# Substitutions in a nanobody designed against an anti-anti-sigma factor

The target is an anti-anti-sigma factor from Gammaproteobacteria: MKGRILTARLDDVEYINFIGVVRYSDCSGLEAYINQLFQSPKGVNEIAINLENADMLDSTALGLLARISIEFKKATDKQPVIFVKKGELAHILRRVCFDQVFRIVTSQQNKSDLETTQNLNFIELASVHVDENKVLESVLLAHKNLADISKDNLHFYTDISKVLAK

The starting nanobody, numbered sequentially along its chain, is: QVQLQESGGGLVQAGGSLRLSCAVSGSIYYYVSRDWYRQAPGKQRELVASLSAFGETKYADSVKGRFTITRDNAKNTVYLQMNSLKPEDTAVYYCHAQGVDRNGDDDATDYWGQGTQVTVSS

Predicted starting complex, target first:
Amino acid sequence: MKGRILTARLDDVEYINFIGVVRYSDCSGLEAYINQLFQSPKGVNEIAINLENADMLDSTALGLLARISIEFKKATDKQPVIFVKKGELAHILRRVCFDQVFRIVTSQQNKSDLETTQNLNFIELASVHVDENKVLESVLLAHKNLADISKDNLHFYTDISKVLAK
Amino acid sequence: QVQLQESGGGLVQAGGSLRLSCAVSGSIYYYVSRDWYRQAPGKQRELVASLSAFGETKYADSVKGRFTITRDNAKNTVYLQMNSLKPEDTAVYYCHAQGVDRNGDDDATDYWGQGTQVTVSS
């Protein structure tokens, strides 16, 4: 399933909804959104991240989530909350030490395939392809963010640095 | 200790309306969902309406357009407005929440009310 990232704001809460298989190529709009979110004079009170409909996040996507935790902690002294289903993605989040920088709420399986009658006006972030040099810079920075949240993640940065060096 | 308490059930004629309420006492720290289920005699419990933490609502096909789930966060209460009631809506209605309490781990658990009877006469 193609990766999609949608956002909404209600009552000073930022909602970020991840859907499908999210890879670095799906993340250009998210990086721009994070920049704008933490530069806004209105500020941010809470951030709620929905991973319940995400199938997979690559390490670049995880690195952008790590950046959200770093910036939100600096701005508010709080942790964002992640909602995720039990399973492999929840395990990956703990393996990359997100339990140290996020409040992780692990939900049980969805109960039915009932039709949705939505309440929040989500806006989809653009999945725009950018030039190679900007993509490379974004990938490296995201991996550095993973290393910054825990020393146990340093290998993400060193491994990607080796792969990208030529 | 988390407790869910339903109210608003009763006897109503077909075509009528009822509003069910579910008040939560105790602290659920984060809700994943807040839901209404029902169980008619001799039948399995079925999901009727669901409200997610992200504002998404879902309804069973049999009640869509007639029932509306809403919440009042200040009162820690969720409602089910049931309009155009039919005899086949007769059931015990259960409030349900999935979430984490203050003293629980990060794994969300299920909380159930004891149920309220709704009877729709023809």

All structures and outcomes here express how a prediction model sees the interface, and none is a laboratory measurement.

## Round 1: Y29H and A108N

With the starting design as the reference, Y29H in CDR1 and A108N in CDR3 together produce a large predicted loss. Binder Tyr29 only grazes target Arg103, whereas the backbone of binder Ala108 hydrogen-bonds to target Thr106 and Gln108. The variant cannot be placed reliably on the target. The larger asparagine may disturb that backbone pairing, but the effects of the two substitutions cannot be separated, and both are discarded.

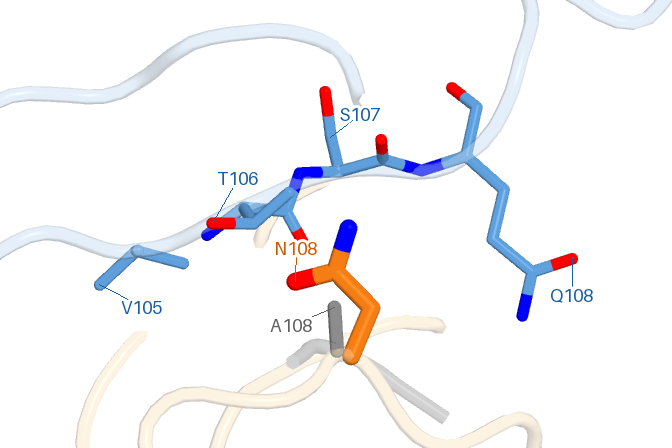
A108N is overlaid on the reference pose, with the old side chain in gray, the new one in orange and target Val105, Thr106, Ser107 and Gln108 in blue. Each close-up shows one of several predicted models, with close polar atoms joined by dashes; the discussion ignores those that don't recur across predictions.

## Round 2: F54W

Predicted binding is much weaker with F54W in CDR2, so the reference stands. Binder Phe54 sits against a largely hydrophobic patch on the target's strands, formed by Tyr15, Ala48, Ile49, Asn50 and Phe83. With tryptophan, no dependable binding mode emerges. Since both residues are aromatic, the likely difficulty is the greater bulk of the indole ring.

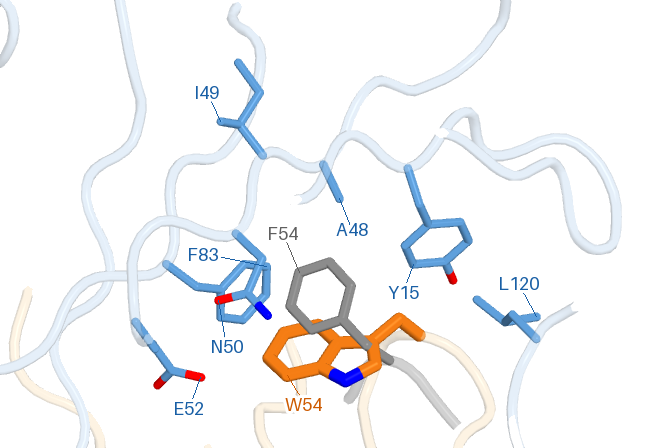
F54W is shown among target Tyr15, Ala48, Ile49, Asn50 and Phe83.

## Round 3: Y29P and T109L

The variant combining Y29P in CDR1 with T109L in CDR3 ranks far lower and is set aside. Binder Tyr29 and Thr109 make only glancing contact with target Arg103 and Gln108, respectively, yet the pose becomes uncertain once they are replaced. Proline could distort CDR1, and both variants lacking Tyr29 fare poorly, although neither isolates that position.

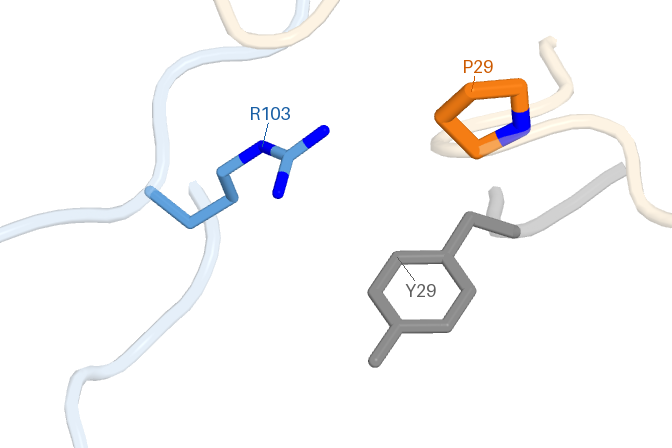
Y29P is overlaid on the reference pose beside target Arg103.

## Round 4: Y30F

Predicted affinity falls with Y30F in CDR1, and tyrosine is retained. Binder Tyr30 lies across target Val81, Phe83, Arg103 and Val105. Phenylalanine preserves the ring and removes only the hydroxyl, yet the modelled complex is no longer reliable. The hydroxyl therefore seems to matter, though the packing contacts do not show why.

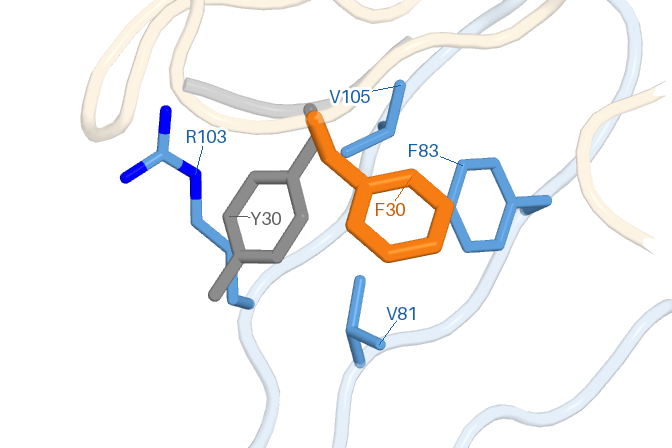
Y30F is overlaid on the reference pose near target Val81, Phe83, Arg103 and Val105.

## Round 5: Y30V and F54G

Pairing Y30V with F54G gives a design that is far inferior by the score, and neither is kept. In the reference, these binder rings cover adjoining patches that share target Phe83. Valine shortens one side chain and glycine removes the other, leaving no convincing pose. Lost hydrophobic burial is a plausible cause, although each substitution's share is unknown.

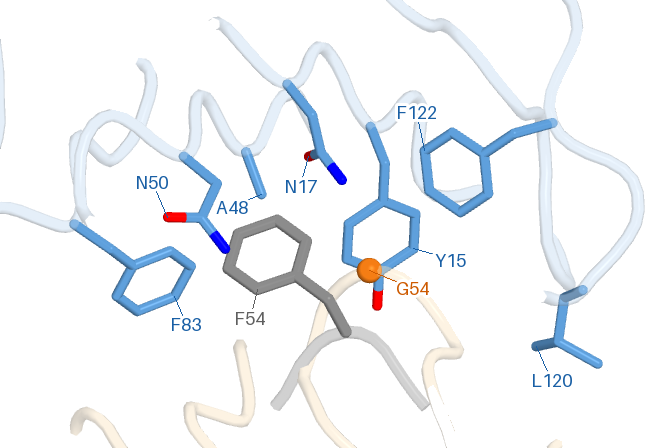
F54G is shown with target Tyr15, Ala48, Asn50, Phe83 and Phe122.

## Round 6: T109K

T109K in CDR3 yields a predicted gain, and this variant becomes the reference. Binder Thr109 brushes target Gln108, while the lysine has no persistent partner on the target. Elsewhere, binder Asp105 comes near target Asp99, a meeting of like charges that would ordinarily be unfavorable. These contacts do not explain the gain.

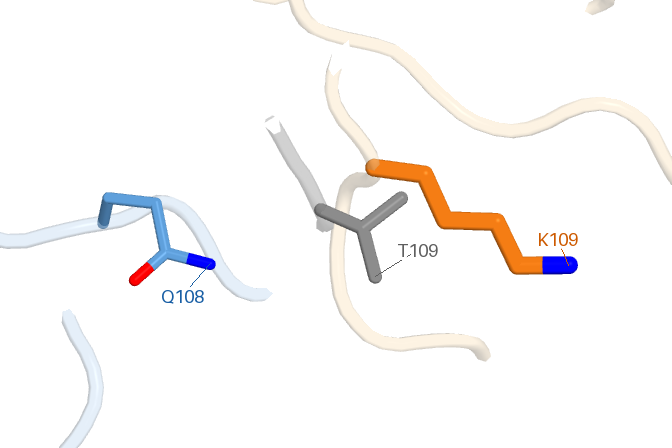
T109K is shown beside target Gln108.

## Round 7: Q98E and N103D

Adding Q98E and N103D in CDR3 makes predicted binding stronger, and both join Lys109 in the reference. Like the glutamine it replaces, binder Glu98 rests against target Gln108 and hydrogen-bonds to its backbone, but it also forms a salt bridge with target Lys111. At binder position 103, aspartate turns a hydrogen bond with target Arg103 into a salt bridge.

Each substitution places a negative charge opposite a basic residue with little change in shape. That complementarity probably outweighs the accompanying loss of a salt bridge between binder Lys64 and target Glu115, though the credit belongs to the pair.

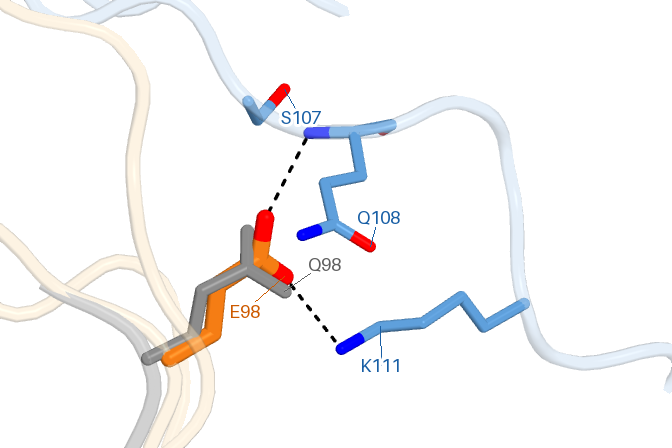
Q98E is shown with target Ser107, Gln108 and Lys111.

## Round 8: E56N

E56N in CDR2 leaves the ranking essentially unchanged and is not adopted. Glutamate and asparagine both lean on target Thr116, which suggests that this contact needs no charge. Binder Lys64 regains its salt bridge with target Glu115 while binder Thr57 loses its hydrogen bonds to the backbone of target Gln118, changes that may offset each other.

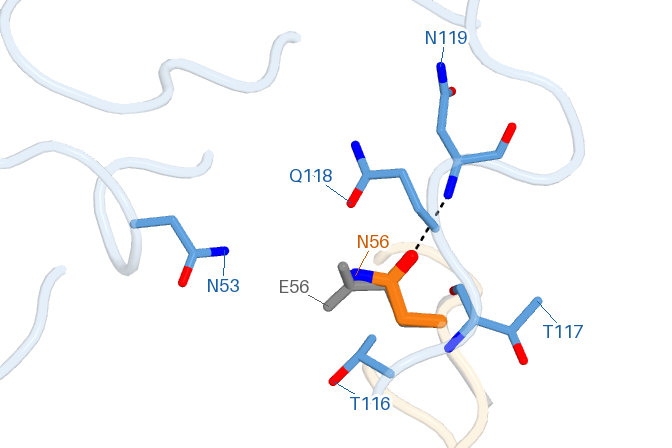
E56N is shown near target Thr116, Thr117, Gln118 and Asn119.

## Round 9: V32P

With V32P in CDR1, predicted affinity falls sharply, so valine stays. Binder Val32 contacts target Phe83 and Ser107, whereas the proline variant has no trustworthy placement. Proline restricts the backbone and lacks an amide hydrogen, so it may reshape the loop that also presents binder Tyr30.

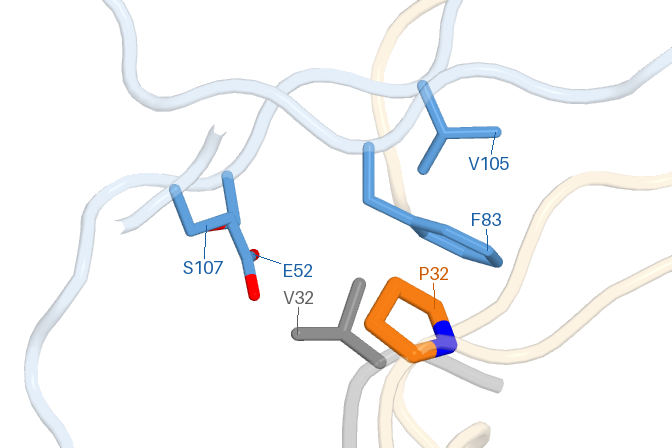
V32P is shown with target Glu52, Phe83, Val105 and Ser107.

## Round 10: D106E

The CDR3 substitution D106E ranks about level with the reference, which is retained. Either residue pairs with target Ile104 and Thr106 through main-chain hydrogen bonds, which probably explains why an extra methylene is tolerated. Nearby, the hydrogen bond from binder Asp105 to the backbone of target Ile104 gives way to one from binder Gly104, and Asp105 settles against target Asp99.

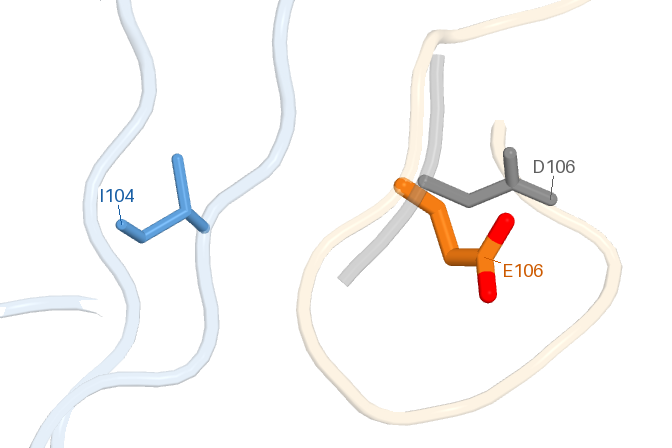
D106E is shown beside target Ile104.

## Round 11: F54V

F54V in CDR2 brings a predicted loss and is dropped. Valine still touches target Tyr15 and Asn50 and picks up Phe122, but gives up Ala48, Ile49 and Phe83. A new hydrogen bond from binder Arg71 to target Tyr15 evidently does not compensate. Taken with the tryptophan and glycine variants, this suggests that the patch suits the size and shape of phenylalanine.

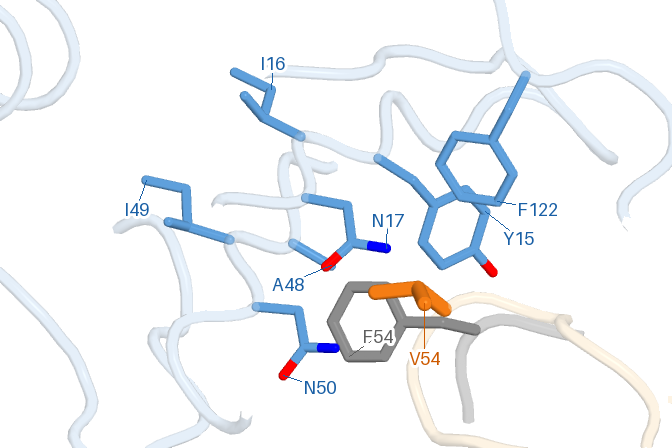
F54V is shown among target Tyr15, Ala48, Ile49, Asn50 and Phe122.

## Round 12: D107S

The design carrying D107S in CDR3 ranks lower, leaving the reference in place. Binder Asp107 lightly contacts target Lys86 and Thr106, and serine keeps only the latter. Binder Asp105 and Asp106 also lose their hydrogen bonds to target Ile104, and Asp105 no longer packs there. The carboxylate may help position this stretch of the loop, perhaps through attraction to target Lys86.

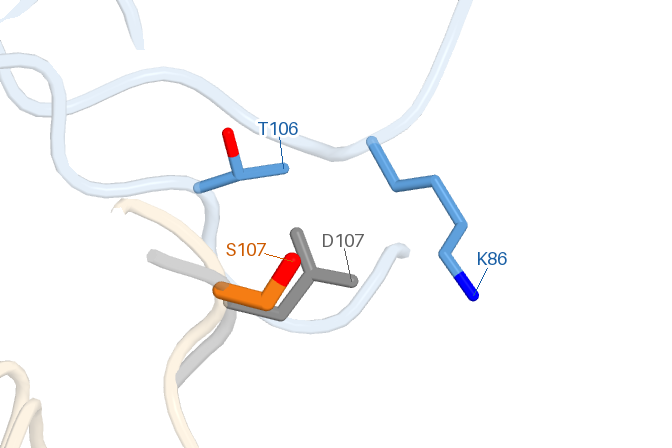
D107S is shown with target Lys86 and Thr106.

## Round 13: D110G

Predicted binding is weaker after D110G in CDR3, and the aspartate is kept. Neither residue engages the target consistently, so the effect is presumably indirect. Binder Asp103 loses its salt bridge to target Arg103, binder Asp105 releases target Ile104, and binder Asp61 approaches the similarly charged target Glu115. Salt bridges do form from binder Lys64 and Asp106 to target Glu115 and Arg94, respectively, but a loop loosened by glycine may cost more than they return.

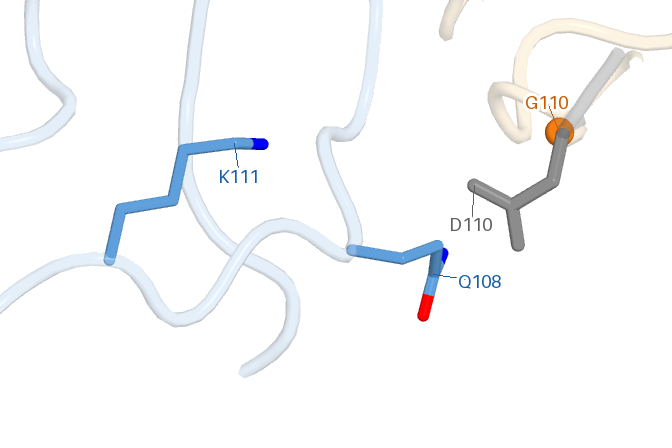
D110G is shown with target Gln108 and Lys111.

## Round 14: Y31W

Y31W in CDR1 is inferior by the score and is not carried forward. Either ring merely skims target Phe83, so the added bulk brings no evident packing. Binder Thr57 and Asp105 lose hydrogen bonds to the backbones of target Gln118 and Ile104, respectively, while binder Asp106 gains a salt bridge with target Arg94. Such scattered changes may reflect a shift in how the nanobody sits.

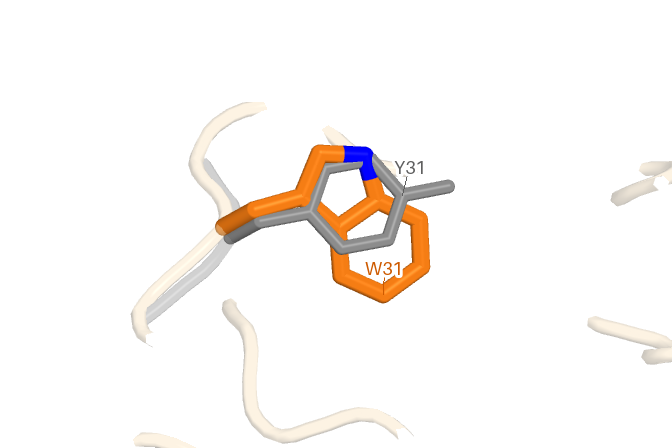
Y31W is shown with no target residue near enough to be drawn.

## Round 15: Y59L

Predicted affinity holds roughly steady with Y59L in CDR2, and the reference keeps tyrosine. Leucine preserves the contact with target Thr117, and the salt bridge between binder Lys64 and target Glu115 returns. An aliphatic side chain thus appears to serve about as well here as an aromatic one.

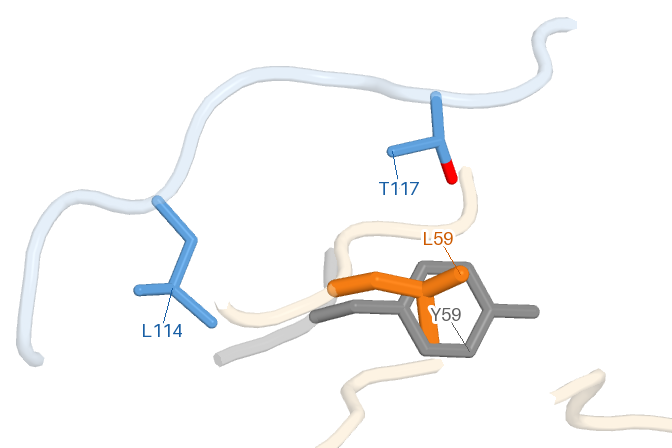
Y59L is shown near target Leu114 and Thr117.

## Round 16: D105E

D105E in CDR3 leads to a predicted loss and is rejected. Although close to the acidic target Asp99, binder Asp105 nestles against target Ile104 and hydrogen-bonds to its backbone. Glutamate makes no lasting target contact. The reach of the shorter side chain seems to count for more than relief of charge repulsion or the restored bridge from binder Lys64 to target Glu115.

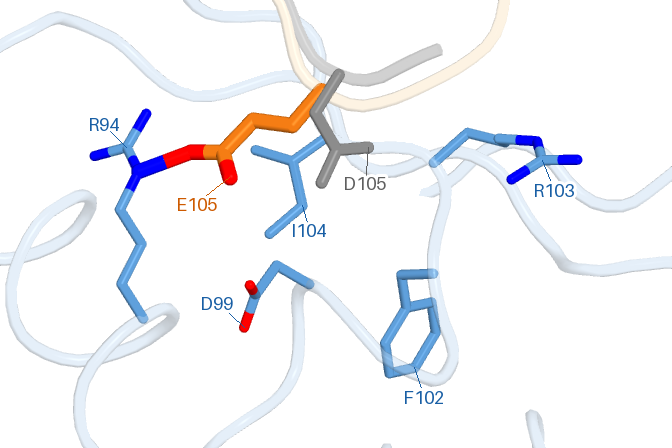
D105E is shown with target Arg94, Asp99, Phe102, Arg103 and Ile104.

## Round 17: G55F

G55F in CDR2 produces a large predicted gain and enters the reference. Binder Gly55 makes only marginal contact with target Gln118, Asn119 and Leu120. Phenylalanine lays its ring against target Leu10, Tyr15 and Leu120, while its backbone hydrogen-bonds to Asn119.

Neighboring residues adjust as well. The backbone of binder Phe54 bonds to target Gln118, binder Thr57 exchanges its bonds to Gln118 for one to Asn119, and binder Lys64 again pairs with target Glu115. The gain probably comes from extending the hydrophobic contact beside binder Phe54 while securing the adjacent target loop.

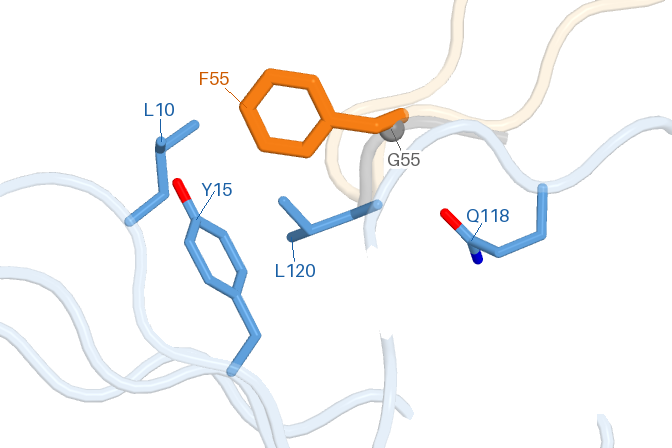
G55F is shown among target Leu10, Tyr15, Gln118 and Leu120.

## The design with G55F, Q98E, N103D and T109K

The best design overall ranks far higher than the starting nanobody and has a confidently predicted interface. Its sequence is: QVQLQESGGGLVQAGGSLRLSCAVSGSIYYYVSRDWYRQAPGKQRELVASLSAFFETKYADSVKGRFTITRDNAKNTVYLQMNSLKPEDTAVYYCHAEGVDRDGDDDAKDYWGQGTQVTVSS

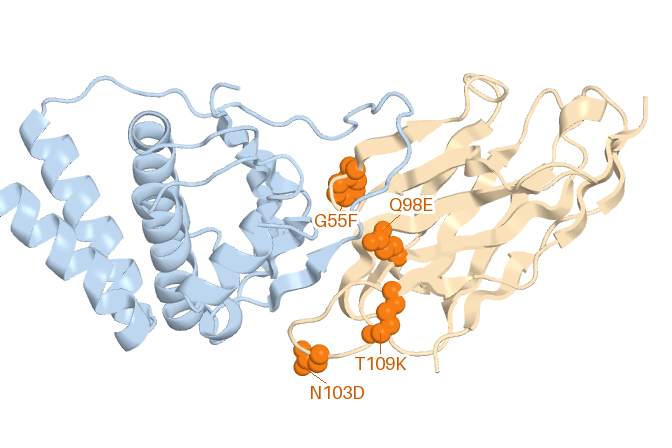
The whole complex is shown with the target in pale blue, the binder in pale orange and the side chains that differ from the start as orange spheres.

The predictions favor a binder that covers the hydrophobic face of the target's strands with well-fitted rings. Among the residues tried, this means tyrosine at binder position 30 and phenylalanine at 54 and 55, with Val32 alongside target Phe83. Backbone hydrogen bonds complete this core, joining binder Phe55 and Thr57 to target Asn119 and Thr117, and binder Asp106 and Ala108 to the target strand bearing Ile104 and Thr106.

In CDR3, the predictions favor acidic residues facing basic ones, with binder Glu98 and Asp103, tested only together, opposite target Lys111 and Arg103. They also prefer aspartate at binder positions 105, 107 and 110 and, for unclear reasons, lysine at 109. Positions 56, 59 and 106 each tolerate a replacement that preserves their contacts.

The changes to avoid, by these predictions, are enlarging or shrinking binder Phe54, removing the hydroxyl of Tyr30, enlarging Tyr31, lengthening Asp105, and introducing proline into CDR1 or glycine at position 110, where loop shape may matter even without direct contact with the target.